# Fitting a minibinder to a Chryseobacterium M23 metallopeptidase

The site on this M23 family metallopeptidase from Chryseobacterium poses a mixed chemical problem. Its strands expose aliphatic side chains and a tryptophan among serines, threonines and charged groups, so a binder must cover nonpolar surface while satisfying the polar atoms it buries.

Target: MKVKYLFITVLSFNCLLFSQLPCPLISGTIPTPKRNCFNVSDETLYTIKSENHKVVCISEGMVSSILSHSDNTKTLIIRNNDDLYVYSNLDVILFKSKDKIEKNQLIGYATQDKDEEKYILQFQFWKKAESSKVDLNCSKSY

Starting binder: MKKIKIIKEEDEEFKPVIEKIKKFIASKGVEPKSQEELEKYFSPSEIRQIENLAAAYLATEIDEPVNVKFNIENGKISFTYEEEEEEQ

Modelled complex:
């Protein structure tokens, strides 16, 4: 009896040691990437899909940059100390440069993909001038 | 009023981001010589990734980069960005 409880407790504790950031797209799902032998994907760039278009800030911080791209999408970069949170493929941004942002605050709306009829957010985290892998608390799909 | 700043490939201060962008472009097996050639081989989404890479790097060096644009001319990379002046 005691050995079984200890074994179960140790396994559960190890599984809970991983840290996650909130999903920045409401009800967002990260699809399993499709790969072929000639493609190299950027493992630090996350594509998140949802039926909901609402994008929330997953950190506190300040608006560092707003970009408008030739494909009519926008990018919002939020700084928190040495960390950068890059929200891309946006249709609408609700803030402007130097605005202070709180965690979980609505910051914009993602662009809708016509073919899939879902909203798509692209997200990237940067630490000290380098993009980095993160564990986002988004759903997974196959 | 907004001022446009230019960062050229020869600027040693921005060499790390220039090298990362060159590596990304080289991953396609091409060496575009102009913006027109770049747009021929790269999707708008991929060009957006280049611009976001530049903007994120600039954000670690300069507090307020706004609206970064990427360009290739005569095989040389450059960036422009907008910087807001203080209002009187």
């Amino acid at each position: 009896m005691k050995v079984k409880y200890l074994f179960i407790t140790v396994l559960s504790f190890n599984c809970l040691l991983f840290s996650q950031l909130p999903c920045p797209l409401i009800s967002g799902t990260i699809p399993t990437p499709k790969r072929n032998c000639f493609n190299v994907s950027d493992e630090t760039l996350y594509t998140i899909k949802s039926e909901n278009h609402k994008v929330v800030c997953i950190s506190e911080g300040m608006v560092s940059s707003i970009l408008s791209h030739s494909d009519n999408t926008k990018t919002l970069i939020i700084r928190n100390n040495d960390d950068l949170y890059v929200y891309s493929n946006l249709d609408v941004i609700l803030f402007k440069s130097k605005d202070k942002i709180e965690k979980n605050q609505l910051i914009g709306y993602a662009t809708q993909d016509k073919d899939e009829e879902k909203y798509i957010l692209q997200f990237q985290f940067w630490k000290k001038a380098e993009s980095s892998k993160v564990d986002l608390n988004c759903s997974k799909s196959y | 009023m907004k001022k446009i700043k230019i960062i050229k490939e020869e600027d040693e201060e921005f060499k790390p981001v220039i090298e990362k962008i060159k590596k990304f472009i080289a991953s396609k097996g091409v060496e575009p010589k102009s913006q027109e050639e770049l747009e021929k081989y790269f999707s708008p989404s991929e060009i957006r990734q280049i611009e976001n890479l530049a903007a994120a790097y600039l954000a670690t060096e300069i507090d307020e980069p706004v609206n970064v644009k990427f360009n290739i001319e005569n095989g040389k990379i450059s960036f422009t960005y907008e910087e807001e002046e203080e209002e009187q």

All structures and binding changes here come from computational modelling of interfaces, not from measurement. The 88-residue binder meets the target mainly through its third helix and the following loop. Each design modifies the template, meaning the best design so far.

## 1. A59I

Binder A59, in helix 3, rests against target L84, and its backbone hydrogen-bonds to target R79. Where A59I is made, predicted affinity is preserved. Isoleucine reaches target S64, I77 and L84, but the R79 bond and contacts with target A129 disappear, suggesting an even trade. The template stays.

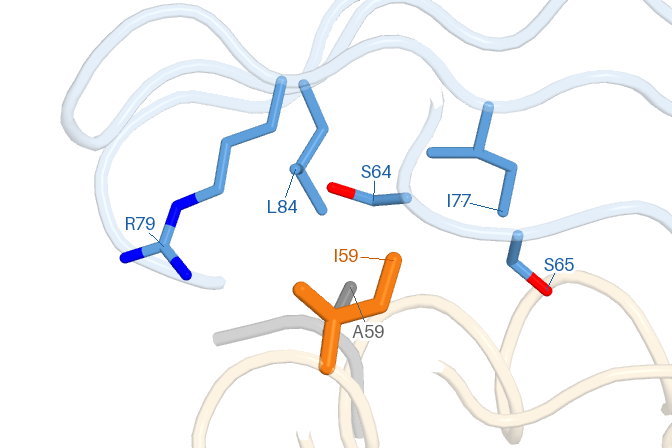
A59I, with the old side chain gray, the new one orange, and target S64, I77, R79 and L84 blue. Only one of the repeated predictions is pictured each time, with dashes for its possible hydrogen bonds; a bond that most other predictions lack is treated as absent in the text.

## 2. F24M+E64T+P65V

Binder F24, in helix 1, has no steady target contact. In the loop, E64 forms a salt bridge with target K98, and the P65 backbone bonds to target S65. As for F24M+E64T+P65V, it is predicted to bind more tightly, and becomes the template.

V65 adds a backbone-to-backbone bond with target S64, T64 touches K98 without the salt bridge, and M24 meets target F38. Replacing proline frees a backbone NH, which plausibly helps, though no substitution is isolated.

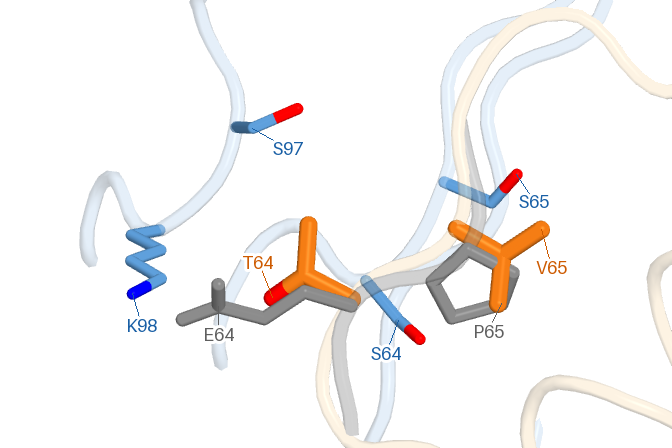
P65V and E64T beside target S64, S65, S97 and K98.

## 3. L53V

Binder L53, in helix 3, lies against target W126. Versus the template, the L53V variant is predicted to be the stronger binder, and is carried forward. Valine keeps the tryptophan contact, and binder Q49 gains a hydrogen bond to target Q124. The shorter side chain may let the helix seat better.

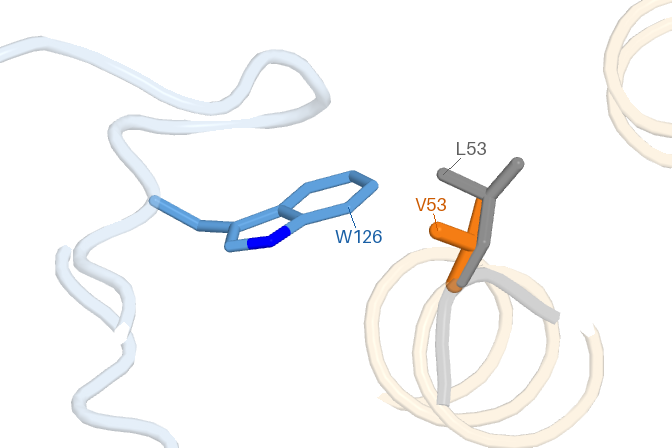
L53V beside target W126.

## 4. K28R+E51D

Binder K28, in helix 1, grazes target F38, while E51, in helix 3, hydrogen-bonds to target H69. After K28R+E51D, computed affinity is about the same. R28 has no steady contact and D51 only brushes target L67 and H69, so the glutamate's bond appears dispensable. Neither is kept.

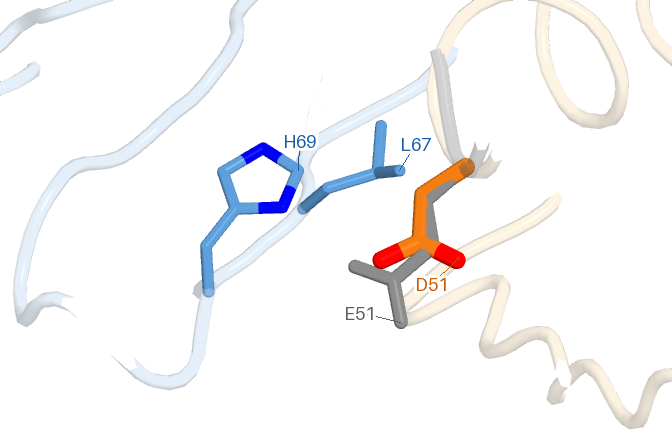
E51D near target L67 and H69.

## 5. T60S

Binder T60, late in helix 3, touches target K128. With T60S in place, the modelled target is engaged as well as by the template. Serine instead contacts target A129 and hydrogen-bonds to its backbone, apparently an equivalent arrangement. Threonine stays.

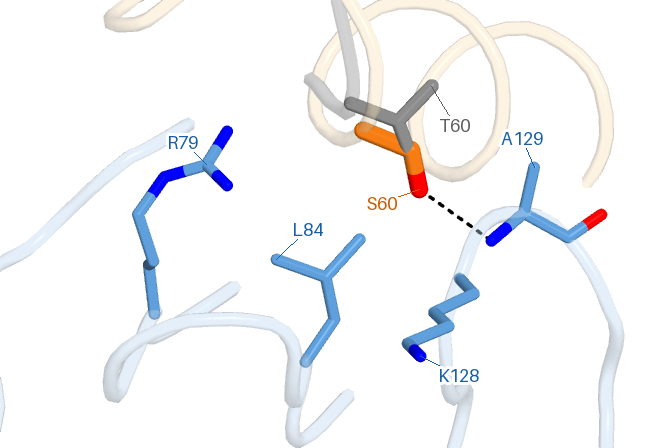
T60S with target R79, L84, K128 and A129.

## 6. E51M+V53M

Binder E51 bonds to target H69, and V53 sits against target W126. If E51M+V53M is introduced, the target is expected to find the binder a far looser partner, so the template stands.

The methionines still touch those residues, but binder Q49 loses its bond to target Q124, and binder N67 its bonds to target I66 and S68. Extra length at position 53 may displace the binder, although M51 could contribute.

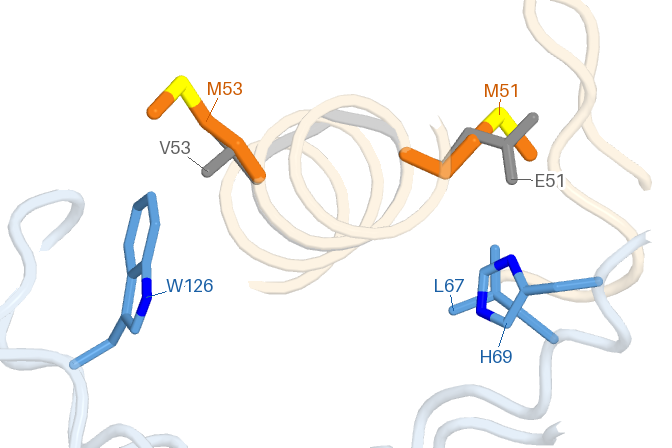
E51M and V53M with target L67, H69 and W126.

## 7. E46V+V53Y+N67Y

Binder E46, in helix 3, skims target F38, V53 contacts target W126, and loop residue N67 bonds to the backbones of target I66 and S68. Where E46V+V53Y+N67Y is made, predicted affinity falls steeply, and the set is dropped.

V46 has no steady contact, Y53 remains on W126, and Y67 loses the loop's bonds to I66 and S68. Either aromatic ring may be too bulky for its place.

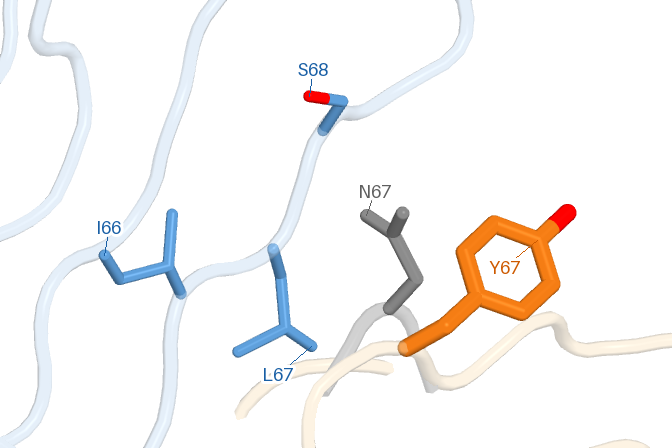
N67Y beside target I66, L67 and S68.

## 8. Y57E+D63P+E86D

Binder Y57, in helix 3, touches target A129, the backbone of loop residue D63 bonds to target S64 and R79, and E86, in the tail, lacks a steady partner. As for Y57E+D63P+E86D, it is predicted to bind much like the template, which stays.

E57 meets target W126, P63 retains the S64 bond but not the R79 bond, and binder K20 bonds to the backbone of target A129. Gains and losses probably cancel.

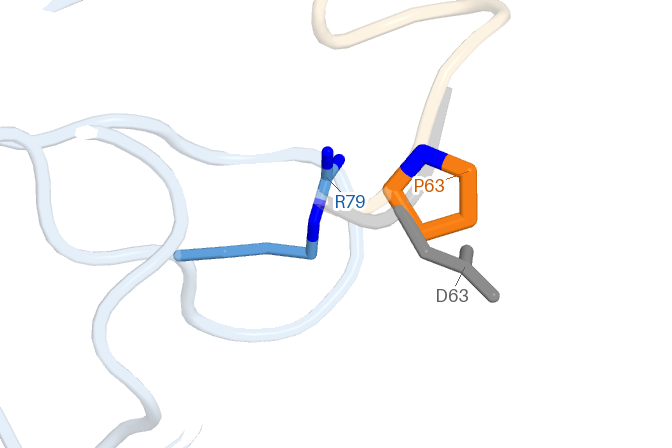
D63P near target R79.

## 9. T64Y+V66S

In the binder's loop, T64 lies against target K98, and V66 lightly contacts target S65, I66 and S97. Versus the template, the T64Y+V66S variant is computed to be the stronger binder, and replaces it.

Y64 still meets K98, and S66 remains marginal. An aromatic ring can cover a lysine's aliphatic stem and attract its charge, but the contacts alone neither explain the gain nor show which substitution supplies it.

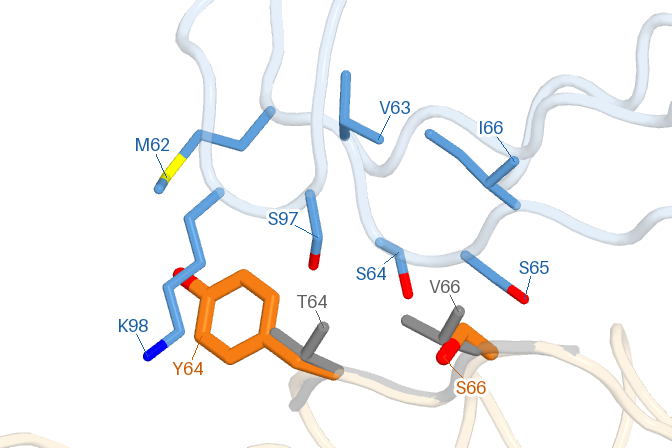
T64Y and V66S with target S64, S65, I66, S97 and K98.

## 10. N67D+E86D

Binder N67 pairs backbone to backbone with target I66, and E86 just reaches target K98. After N67D+E86D, predicted affinity is essentially the same, and neither is kept.

D67 preserves the pairing and bonds to the backbone of target S68, while D86 forms a salt bridge with K98. These polar additions may only repay the cost of shedding water.

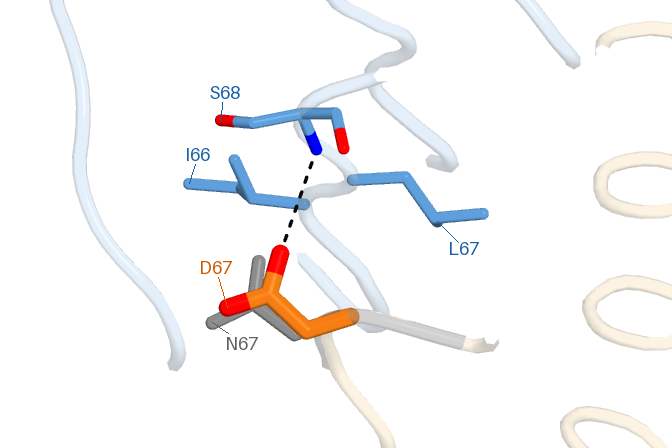
N67D beside target I66, L67 and S68.

## 11. E46I+R48K+E51Y

Binder E46 now has no steady contact, and E51 bonds to target H69. R48, in the same helix, forms a salt bridge with target D71 and hydrogen-bonds to target T73, N89 and Q122. With E46I+R48K+E51Y in place, the modelled target is engaged far worse than by the template, which stands.

K48 keeps D71 and T73 but loses N89 and Q122, Y51 leans on H69, and I46 stays unengaged. Lysine probably cannot reproduce the network of arginine's broad guanidinium group, though the other substitutions may share the blame.

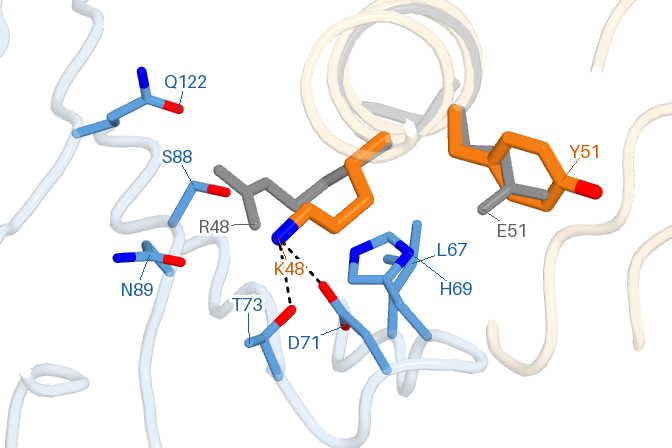
R48K and E51Y among target H69, D71, T73, N89 and Q122.

## 12. E46R+R48D+E51K

Charges are reversed at the binder's unengaged E46, at R48 beside target D71, and at E51 beside target H69. If E46R+R48D+E51K is introduced, the target is predicted to find a much looser partner, and the set is discarded.

R46 finds no steady contact and K51 still bonds to H69. D48 bonds to target H69 and T73 but loses target N89 and Q122, and its negative charge sits near D71, where repulsion likely adds to the loss.

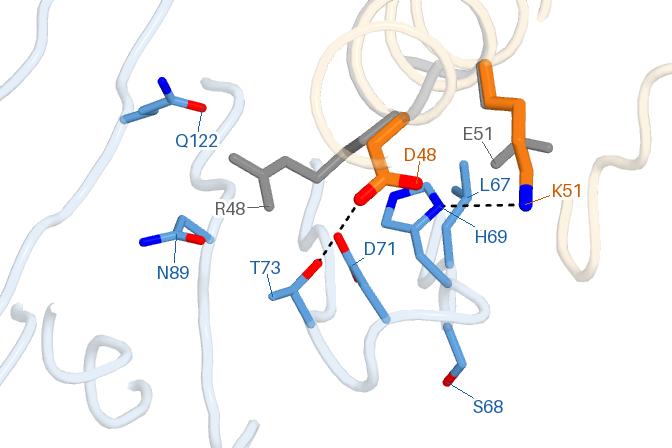
R48D and E51K among target H69, D71, T73, N89 and Q122.

## 13. A56M+D63I+V68S

Binder A56, in helix 3, touches target W126. In the loop, D63 bonds to target S64 and R79, and V68 covers target L67. Where A56M+D63I+V68S is made, computed affinity drops sharply, so the template remains.

M56 reaches target I77, L84, V86 and W126, but I63 and binder S68 make only glancing contacts, and binder R48 leaves target N89. Methionine may wedge the helix away, or the loop substitutions may be responsible.

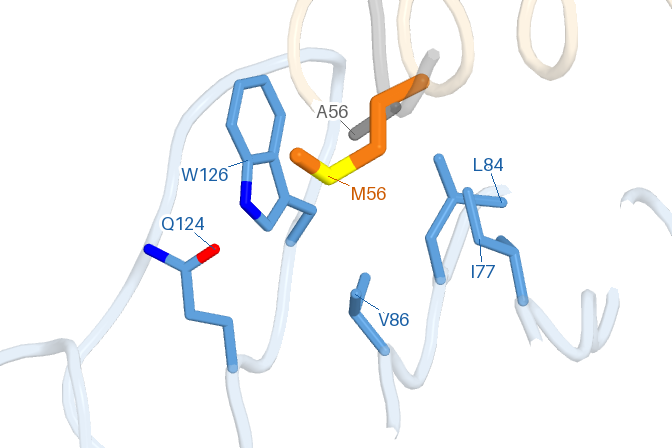
A56M with target I77, L84, V86, Q124 and W126.

## 14. E19D+T60S

Binder E19, in helix 1, has no steady partner, and T60 contacts target K128. As for E19D+T60S, it is expected to bind just like the template, which stays. D19 is also unengaged, and S60 switches to target A129, apparently the same even exchange as in design 5.

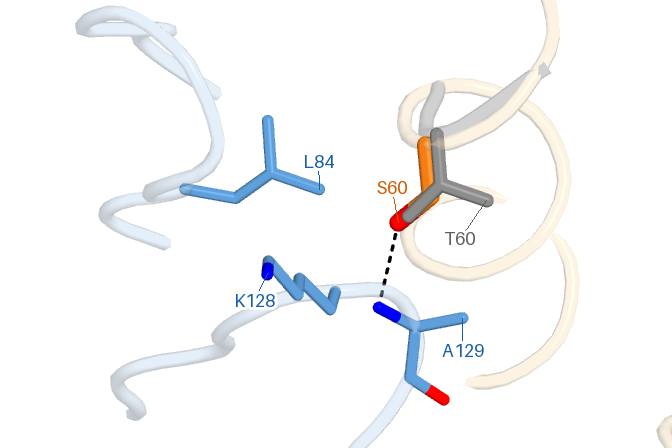
T60S near target L84, K128 and A129.

## 15. E12P

Binder E12 occupies an early loop without steady target contact. Versus the template, the E12P variant is predicted to be an equally good binder. Proline is likewise out of reach of the target, which probably explains the tolerance. It is not adopted.

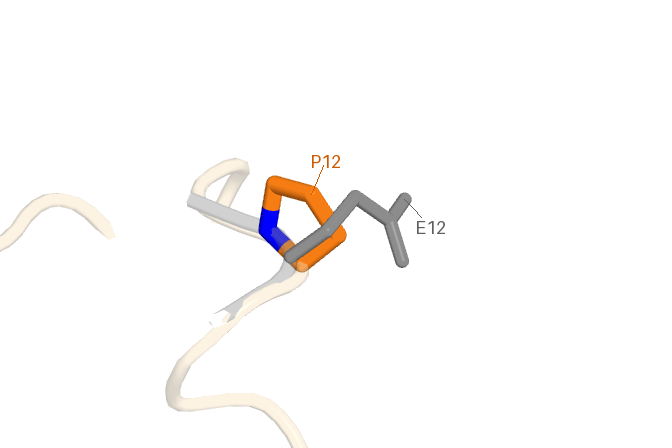
E12P, with no target residue close enough to draw.

## 16. E46K+N67R

Binder E46 is unengaged, while N67 pairs with the backbone of target I66. After E46K+N67R, modelled affinity is much lower, and the pair is rejected.

K46 gains no contact, R67 loses the pairing, and binder Q49 loses its bond to target Q124. A long side chain may disturb the loop, as suspected in design 7, but an indirect effect of position 46 cannot be excluded.

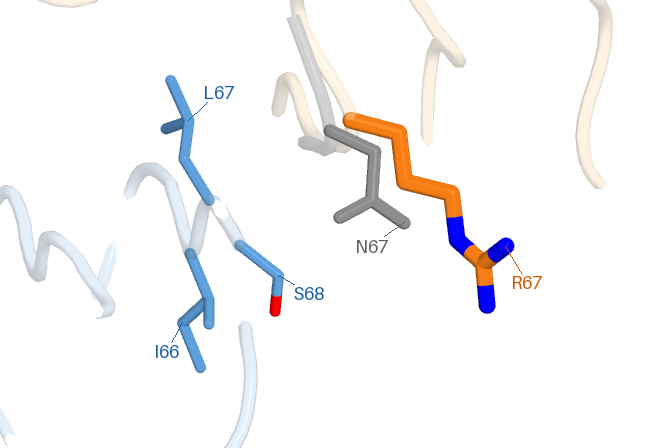
N67R beside target I66, L67 and S68.

## 17. E84L

Binder E84, in strand 3, brushes target S97 and K98. With E84L in place, the target is predicted to be engaged as well as by the template. Leucine settles against K98, a contact perhaps too peripheral to matter. Glutamate stays.

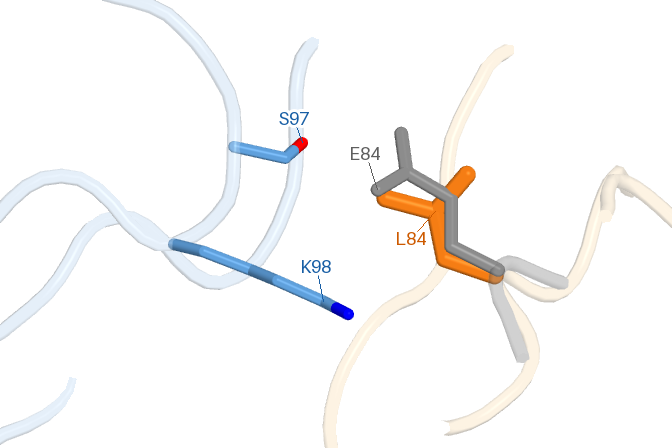
E84L near target S97 and K98.

## 18. T60S

Binder T60, still against target K128, is substituted alone on the current template. If T60S is introduced, the target is expected to find an essentially unchanged partner. Serine again bonds to the backbone of target A129, suggesting that either small hydroxyl residue serves. The template stays.

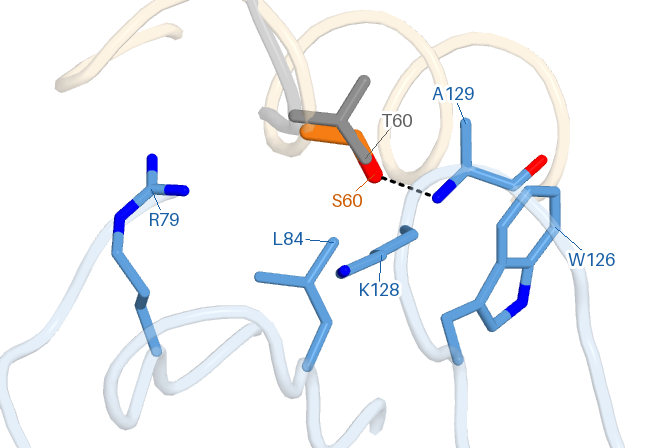
T60S with target R79, L84, W126, K128 and A129.

## What the predictions favor

The best is design 9, which carries F24M+L53V+E64Y+P65V+V66S relative to the start. It is predicted to bind far better than the starting binder, with a confidently modelled interface.

Final binder: MKKIKIIKEEDEEFKPVIEKIKKMIASKGVEPKSQEELEKYFSPSEIRQIENVAAAYLATEIDYVSNVKFNIENGKISFTYEEEEEEQ

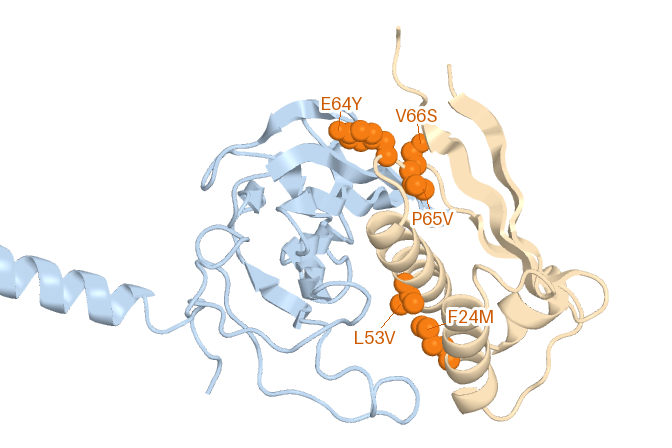
The final complex, with the target pale blue, the binder pale orange and side chains that differ from the start as orange spheres.

On binder helix 3, the predictions favor arginine at 48 for the polar cluster around target D71, alongside N52 bonded to target H69, T75 and S88. They also favor binder Q49 reaching target Q124, a bond missing from most of the large losses. Facing target W126, compact side chains fare best: valine beats leucine at 53, and alanine is retained at 56.

In the binder's loop, they favor backbone pairing with the target strand, through valine at 65 and asparagine or aspartate at 67, together with tyrosine at 64 against target K98 and serine at 66. Binder positions 12, 59, 60 and 84 tolerate the substitutions tried without predicted gain.

The choices to avoid are lysine or aspartate at 48 and long or bulky side chains at 53, 56 and 67. These warnings are inferred from combined substitutions, several of which also replace binder E46. Throughout, preserving the arginine network and the backbone pairing appears to matter more than adding contacts.